Biochemist: What surface does this nanobody cover on its target, the PqqA binding protein from Pseudomonadota?

The target sequence: MNGPSLATTVVPRVGAGFRLQWEPAQDAHVLLYPEGMVKLNPSAGEIMKRCDGERSLGAIVNELETVFNAQGLHGDVEAFVRMAGQQRWLQWD

The starting nanobody: QLQLVESGGGLVQAGGSMRLSCAASRNIAFDDVGWHRQAPGKQRELVAKIFSTSTDYADSVKGRFTISRDNTKNTVYLQMNSLKVEDTAVYYCAAEDWLTNGLYWGQGTQVTVSS

Predicted structure:
Amino acid sequence: MNGPSLATTVVPRVGAGFRLQWEPAQDAHVLLYPEGMVKLNPSAGEIMKRCDGERSLGAIVNELETVFNAQGLHGDVEAFVRMAGQQRWLQWD
Amino acid sequence: QLQLVESGGGLVQAGGSMRLSCAASRNIAFDDVGWHRQAPGKQRELVAKIFSTSTDYADSVKGRFTISRDNTKNTVYLQMNSLKVEDTAVYYCAAEDWLTNGLYWGQGTQVTVSS
């Protein structure tokens, strides 16, 4: 059984041990950590750069729906945030 | 996993217009989506691509073709105006899955431009 869904009020931030950075040579956001790096695809980068410890999941979804001129992104964003939490890329209280 | 189905191709006279559709089996708002084409005896080439609101076009189609999307229908379009005989090709929709970077292709739709 999958874990519980995330409340829209959770406020994710980049996890301890990771640093989000724009990498011009790769034209992408990357997550840096002591043993290496993770290159983020463009949509993952758009999500991660809004995970600043101040925006709720609901706010992040609303912003992305505006930027992508789309609706119904909550499920995709939540799935990414849950996966990123499992990988410790993101954390929240 | 992701299925793409192209439609809208057919026969059209030079100077005419045609609109292709690419229907996806899931929400593709986060994916990098594009149209490619392959003329007889030639290699497949990128025609247009769209990510978010950003678009890019091959030089040979700039000003004549427009890529767009309707995310409520999980569909990406290619509006082709001022068609030329050299635009004759099989047109393929392709999407790069935003989570896995896996590349998915439709089966293609034939566009034939007659003089």

Structural biologist: It covers a mostly helical patch where the target's I47, L64, F68, L73, V77 and F80 offer hydrophobic surface beside the polar N41, S43 and D76. The binder meets it with F30 in CDR1, F51 and S52 in CDR2, W98 and L99 in CDR3, and framework N71. Numbering runs sequentially along each chain, without an antibody scheme. All structures and binding changes here are computed, not measured.

Biochemist: Each round is compared with the best design so far, the reference. Does N101M send binding up, down or leave it flat?

Structural biologist: Down, in the prediction. The binder's N101, in CDR3, only grazes target N41, and the methionine variant has no reliable pose. A polar side chain may suit that neighbor better, but so faint a contact explains little.

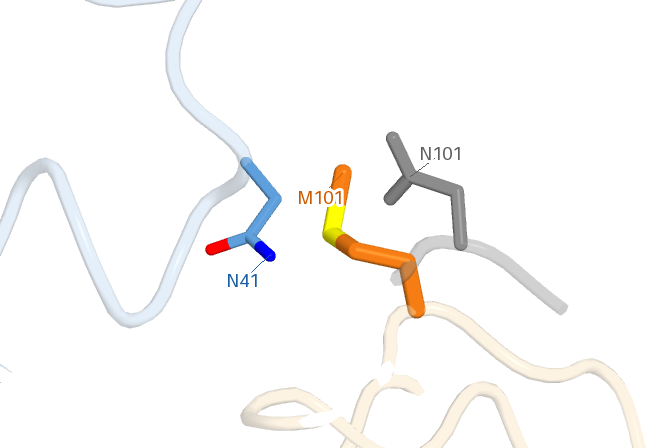
N101M beside target N41, with the old side chain in gray, the new one in orange and target residues in blue. Dashes in these pictures mark polar contacts in a single prediction; a bond that most other predictions lack is treated as absent in the text.

Biochemist: Explain what W98F does to binding.

Structural biologist: It greatly enhances predicted binding and becomes the reference. Both rings lie against target S43, D76 and F80, and the backbone hydrogen bond to target N41 persists. Phenylalanine gives up target I47, but the binder's F30 now reaches that residue, and its L99 gains target A79. The smaller ring may let its neighbors settle more closely.

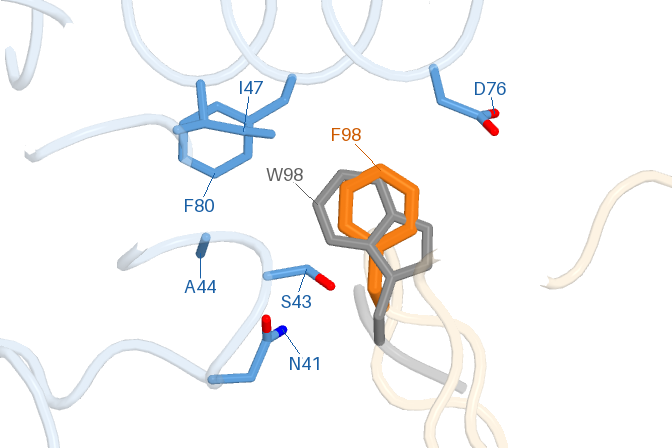
W98F with target N41, S43, I47, D76 and F80.

Biochemist: Where does F51H stand relative to that reference?

Structural biologist: About level in the model, so F51 stays. The phenylalanine rests on target P42, S43 and F68. Histidine keeps only P42, which the binder's S52 now also meets, perhaps offsetting the loss.

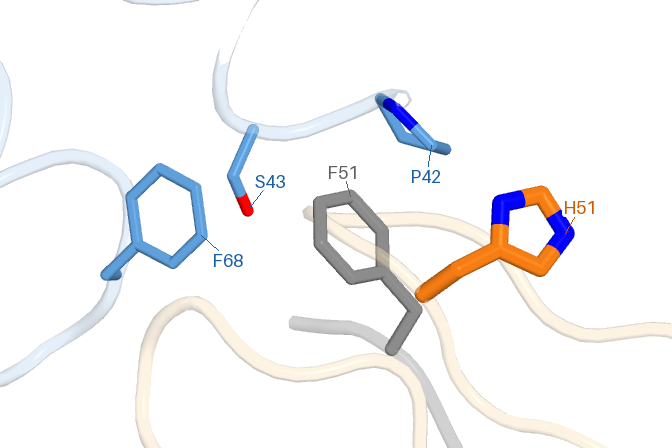
F51H with target P42, S43 and F68.

Biochemist: What's the verdict on S52V?

Structural biologist: Unfavorable: weaker predicted binding. Serine and valine both lean on target F68, so the contacts don't explain it. Possibly this CDR2 position prefers a small polar residue to a branched hydrophobic one.

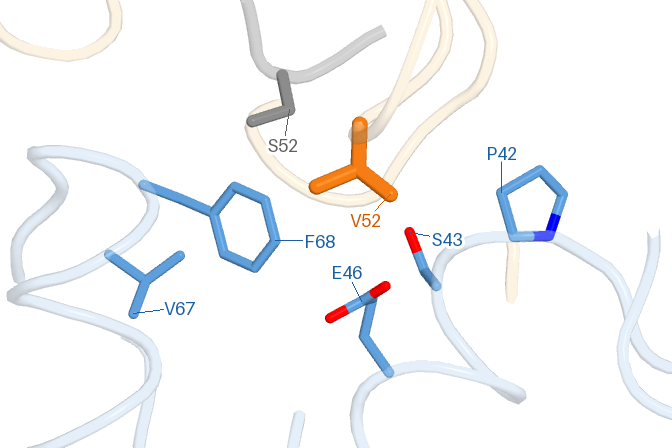
S52V with target P42, S43, E46, V67 and F68.

Biochemist: Suppose someone swaps in F30Y. Is that an upgrade?

Structural biologist: No, a large predicted downgrade. The binder's F30 nestles among target I47, L64, F68, L73 and V77, also meeting D76 and hydrogen bonding through its backbone to S43. The tyrosine variant cannot be placed with confidence. I infer that this largely hydrophobic pocket accommodates an added hydroxyl poorly.

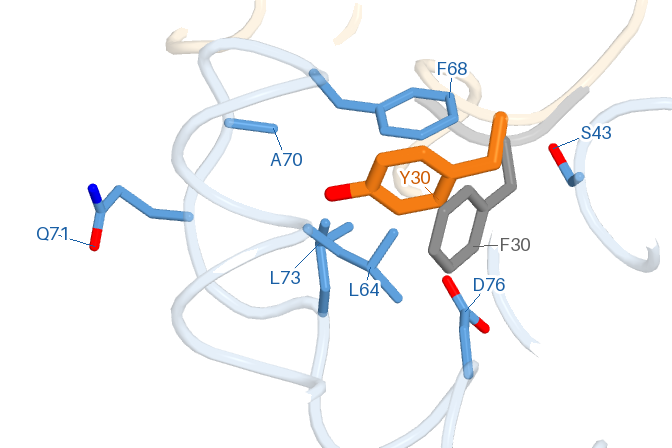
F30Y laid onto the reference pose, with target S43, L64, F68, L73 and D76.

Biochemist: Judge F98E: does binding drop?

Structural biologist: Yes, computed binding drops sharply, and no dependable pose emerges. The substitution removes the ring that covers target S43, D76 and F80. It would also put a negative charge near that aspartate, which may add repulsion.

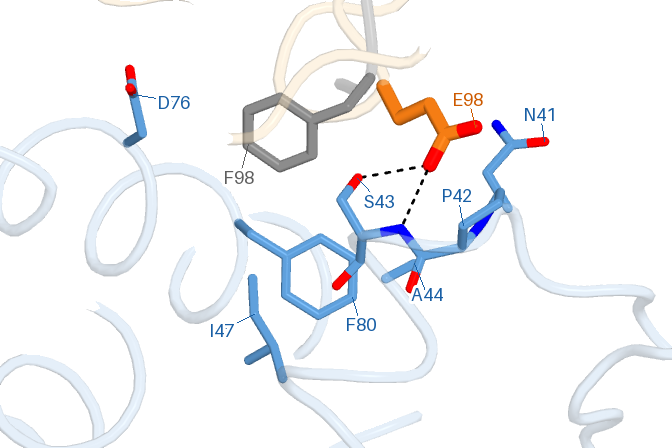
F98E with target N41, S43, I47, D76 and F80.

Biochemist: And F98Y: up, down or flat?

Structural biologist: Far down, by the prediction. Tyrosine keeps a ring that could lie against target F80, yet the binding geometry becomes uncertain. Being aromatic is apparently not enough, and the hydroxyl may be hard to fit or costly to bury.

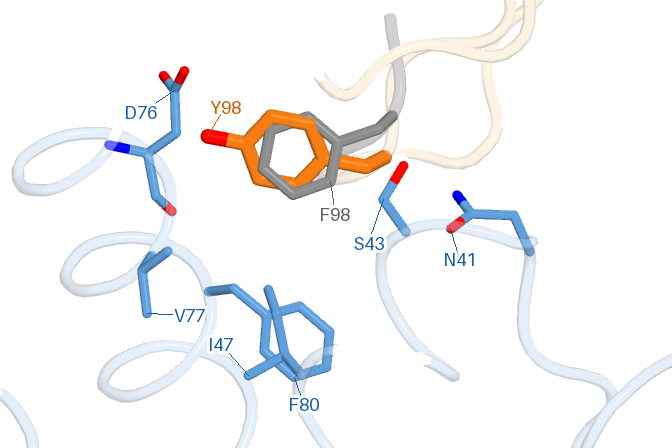
F98Y with target S43, I47, D76, V77 and F80.

Biochemist: What does F98N do?

Structural biologist: It severely impairs modelled binding. An amide could in principle pair with target S43 or D76, but no convincing arrangement appears. Asparagine is neutral, so charge is not needed to spoil this position, and losing the nonpolar ring may be enough.

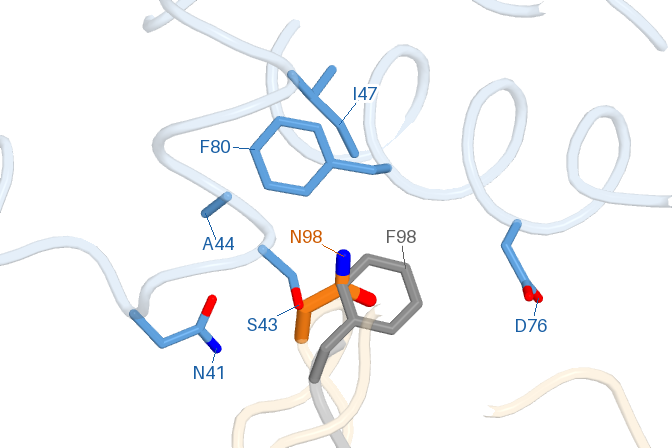
F98N with target N41, S43, I47, D76 and F80.

Biochemist: Where does L99T land?

Structural biologist: Behind the reference in predicted binding. Threonine still touches target A79 and F80, as leucine does, but contacts shift elsewhere. The binder's F30 trades target D76 and V77 for E46, and its N71 loses the hydrogen bond to the target's F68 backbone. New contacts from binder A29 to target A70 and binder F98 to target I47 apparently don't compensate. Leucine's longer reach may help seat the whole nanobody.

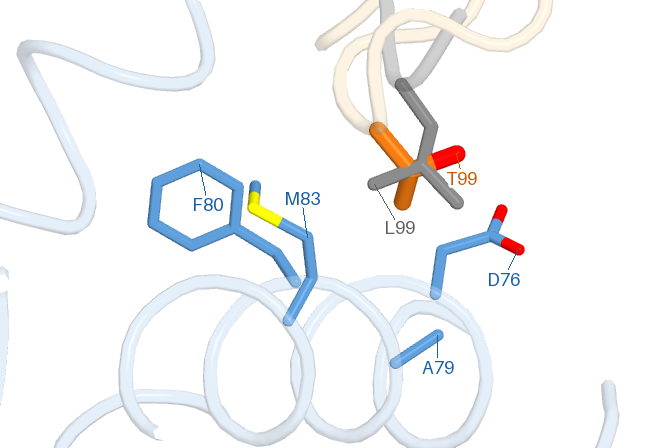
L99T with target D76, A79, F80 and M83.

Biochemist: Your verdict on D32T?

Structural biologist: Favorable: stronger predicted binding, so it joins W98F in the reference. The binder's D32, in CDR1, has no consistent target contact, whereas threonine brushes target P42. The binder's N71 also gains a hydrogen bond to the backbone of target N69. Shedding a charge beside the interface may matter more than the light touch on proline.

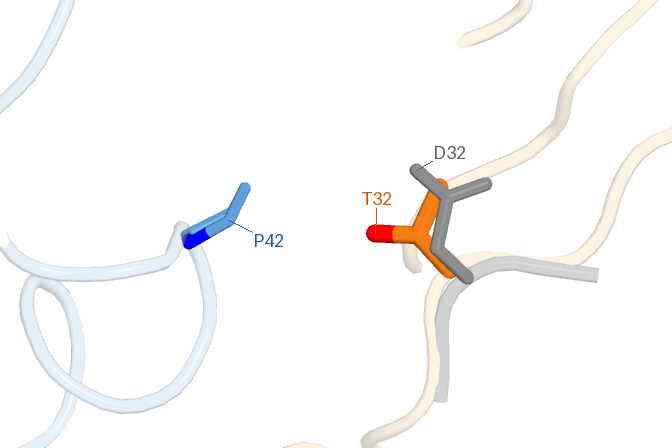
D32T with target P42.

Biochemist: Suppose A29L goes into this reference. Would that be an upgrade?

Structural biologist: No, a steep downgrade in predicted binding. The binder's A29, in CDR1, skims target F68, A70 and L73. Leucine presses on A70 and L73, and binder N27 gains a hydrogen bond to target D76. However, binder F30 loses target L64, binder F98 loses target F80, and binder N71 loses its bond to target N69. Extra bulk at the edge seems to unseat the central rings.

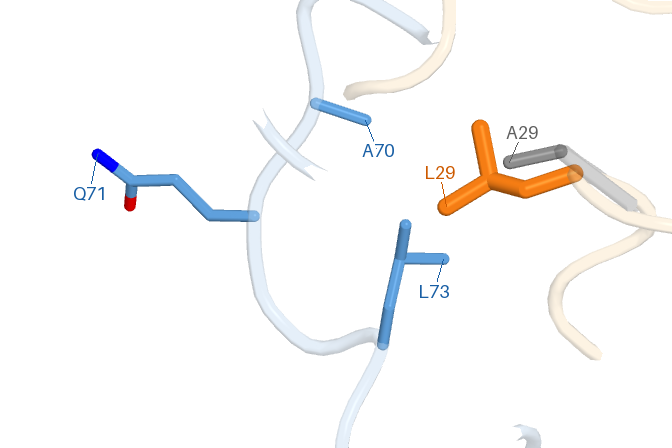
A29L with target A70, Q71 and L73.

Biochemist: Judge F51H again, now with T32 in the binder: does binding drop?

Structural biologist: No, predicted binding climbs, and the substitution joins W98F and D32T in the reference. Histidine now keeps phenylalanine's contacts with target P42 and F68 and hydrogen bonds to both the backbone and side chain of target S43, which a phenyl ring cannot do. Only D32T separates this round from the earlier F51H round, so the threonine background seems to let histidine find those partners.

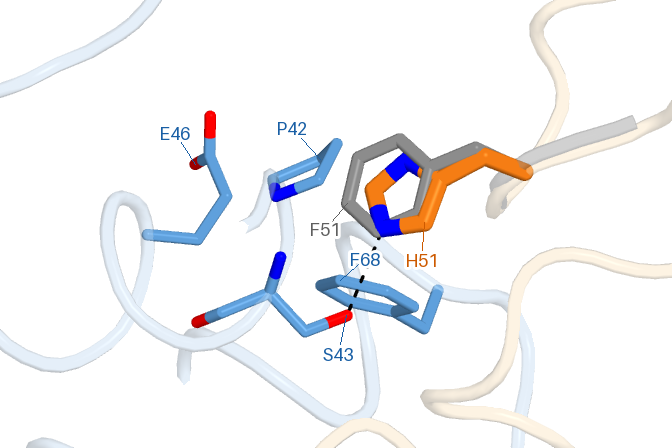
F51H with target P42, S43, E46 and F68.

Biochemist: From there, is S52I up, down or flat?

Structural biologist: Down, as modelled. Here the binder's S52 hydrogen bonds to the backbone of target V67 and rests on F68. Isoleucine loses that bond and spreads over target P42, S43 and F68. Binder T53 gains target E46 and binder F98 gains target I47, but binder F30 loses target L64 and F68, and binder H51 loses its bond to the target's S43 side chain. As with valine, a branched hydrophobe seems a poor fit.

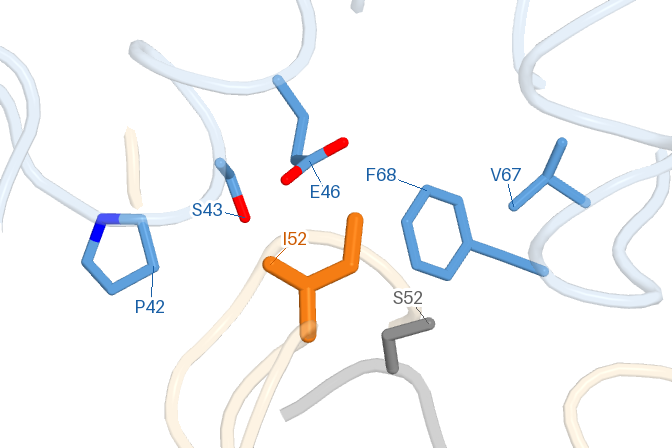
S52I with target P42, S43, E46, V67 and F68.

Biochemist: Explain what A29L does with H51 present.

Structural biologist: It again greatly impairs predicted binding. Alanine's light touches become firmer contacts with target F68 and L73. Binder F30 loses target L64 and F68, while binder H51 trades target F68 for N41. In both backgrounds, leucine appears to crowd its neighbor out of position.

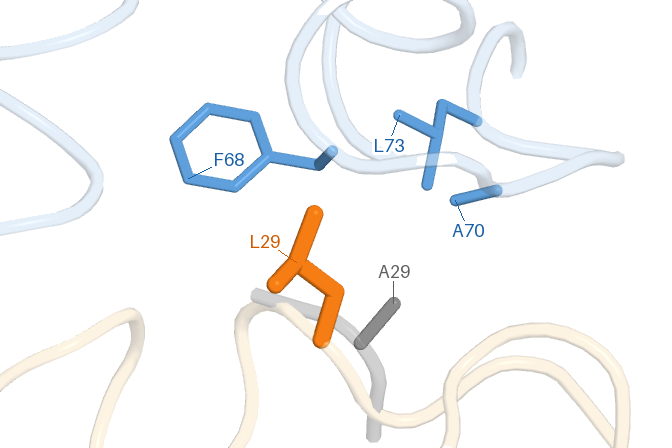
A29L with target F68, A70 and L73.

Biochemist: Where does F30H stand?

Structural biologist: Far behind the reference in the prediction, with no trustworthy pose. Histidine is smaller and more polar than the ring that fills the space among target I47, L64, L73 and V77. Together with tyrosine, it suggests that this pocket disfavors polar groups.

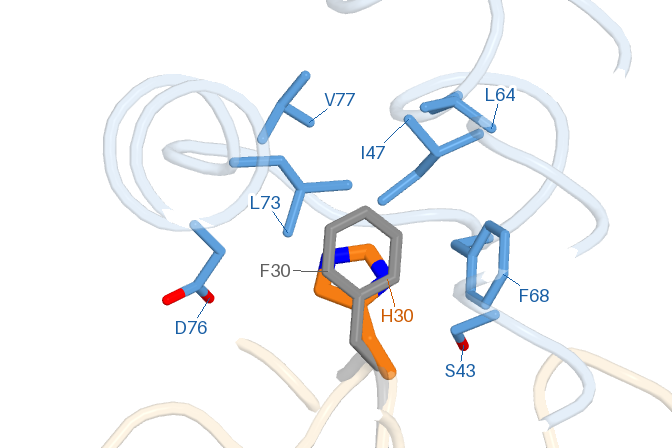
F30H laid onto the reference pose, with target I47, L64, F68, L73 and V77.

Biochemist: What's the verdict on N27W?

Structural biologist: Unfavorable: much weaker expected binding. The binder's N27, in CDR1, lightly meets target Q71, G72, L73 and D76. Tryptophan may be too bulky beside that loop, though without a settled pose this is a guess.

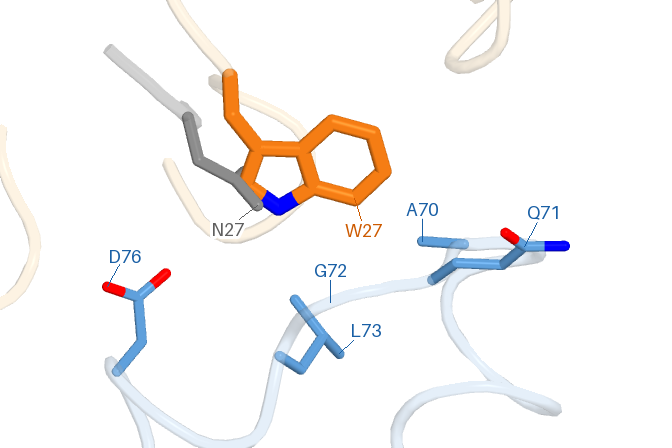
N27W with target A70, Q71, G72, L73 and D76.

Biochemist: Would F98S be an upgrade?

Structural biologist: No, a major downgrade in computed binding. The nanobody adopts a different pose, in which serine merely grazes target S43. The contacts with target D76 and F80 and the backbone bond to N41 are gone, suggesting that the ring helps hold CDR3 in place.

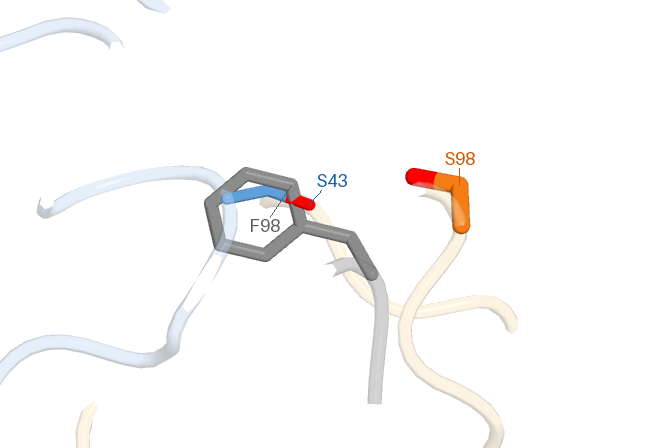
F98S with target S43, the reference binder laid onto the variant's pose.

Biochemist: Which design ranks highest overall?

Structural biologist: The one with D32T, F51H and W98F, which has a confidently modelled interface and is predicted to bind far better than the start.

Its sequence: QLQLVESGGGLVQAGGSMRLSCAASRNIAFDTVGWHRQAPGKQRELVAKIHSTSTDYADSVKGRFTISRDNTKNTVYLQMNSLKVEDTAVYYCAAEDFLTNGLYWGQGTQVTVSS

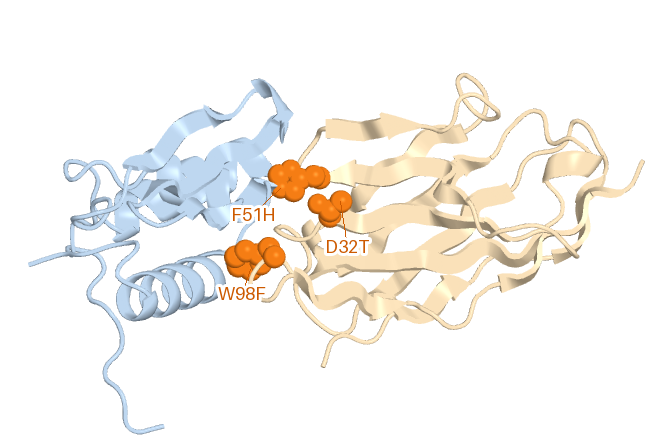
The whole final complex, with the target in pale blue, the binder in pale orange and the side chains that differ from the start as orange spheres.

Biochemist: So what does this target want from a binder?

Structural biologist: The predictions favor phenylalanine at binder positions 30 and 98, the first in the hydrophobic pocket and the second against target S43, D76 and F80, with binder L99 alongside on target A79, F80 and M83. Around that core they favor hydrogen bonds: binder H51 to target S43 when binder T32 is present, binder S52 to the target's V67 backbone, binder N71 to the target's F68 and N69 backbone, and binder N101 to target N41. On the binder, they disfavor polar replacements for either phenylalanine, even tyrosine, along with tryptophan at 98, threonine at 99, branched hydrophobes at 52 and extra bulk at 27 or 29.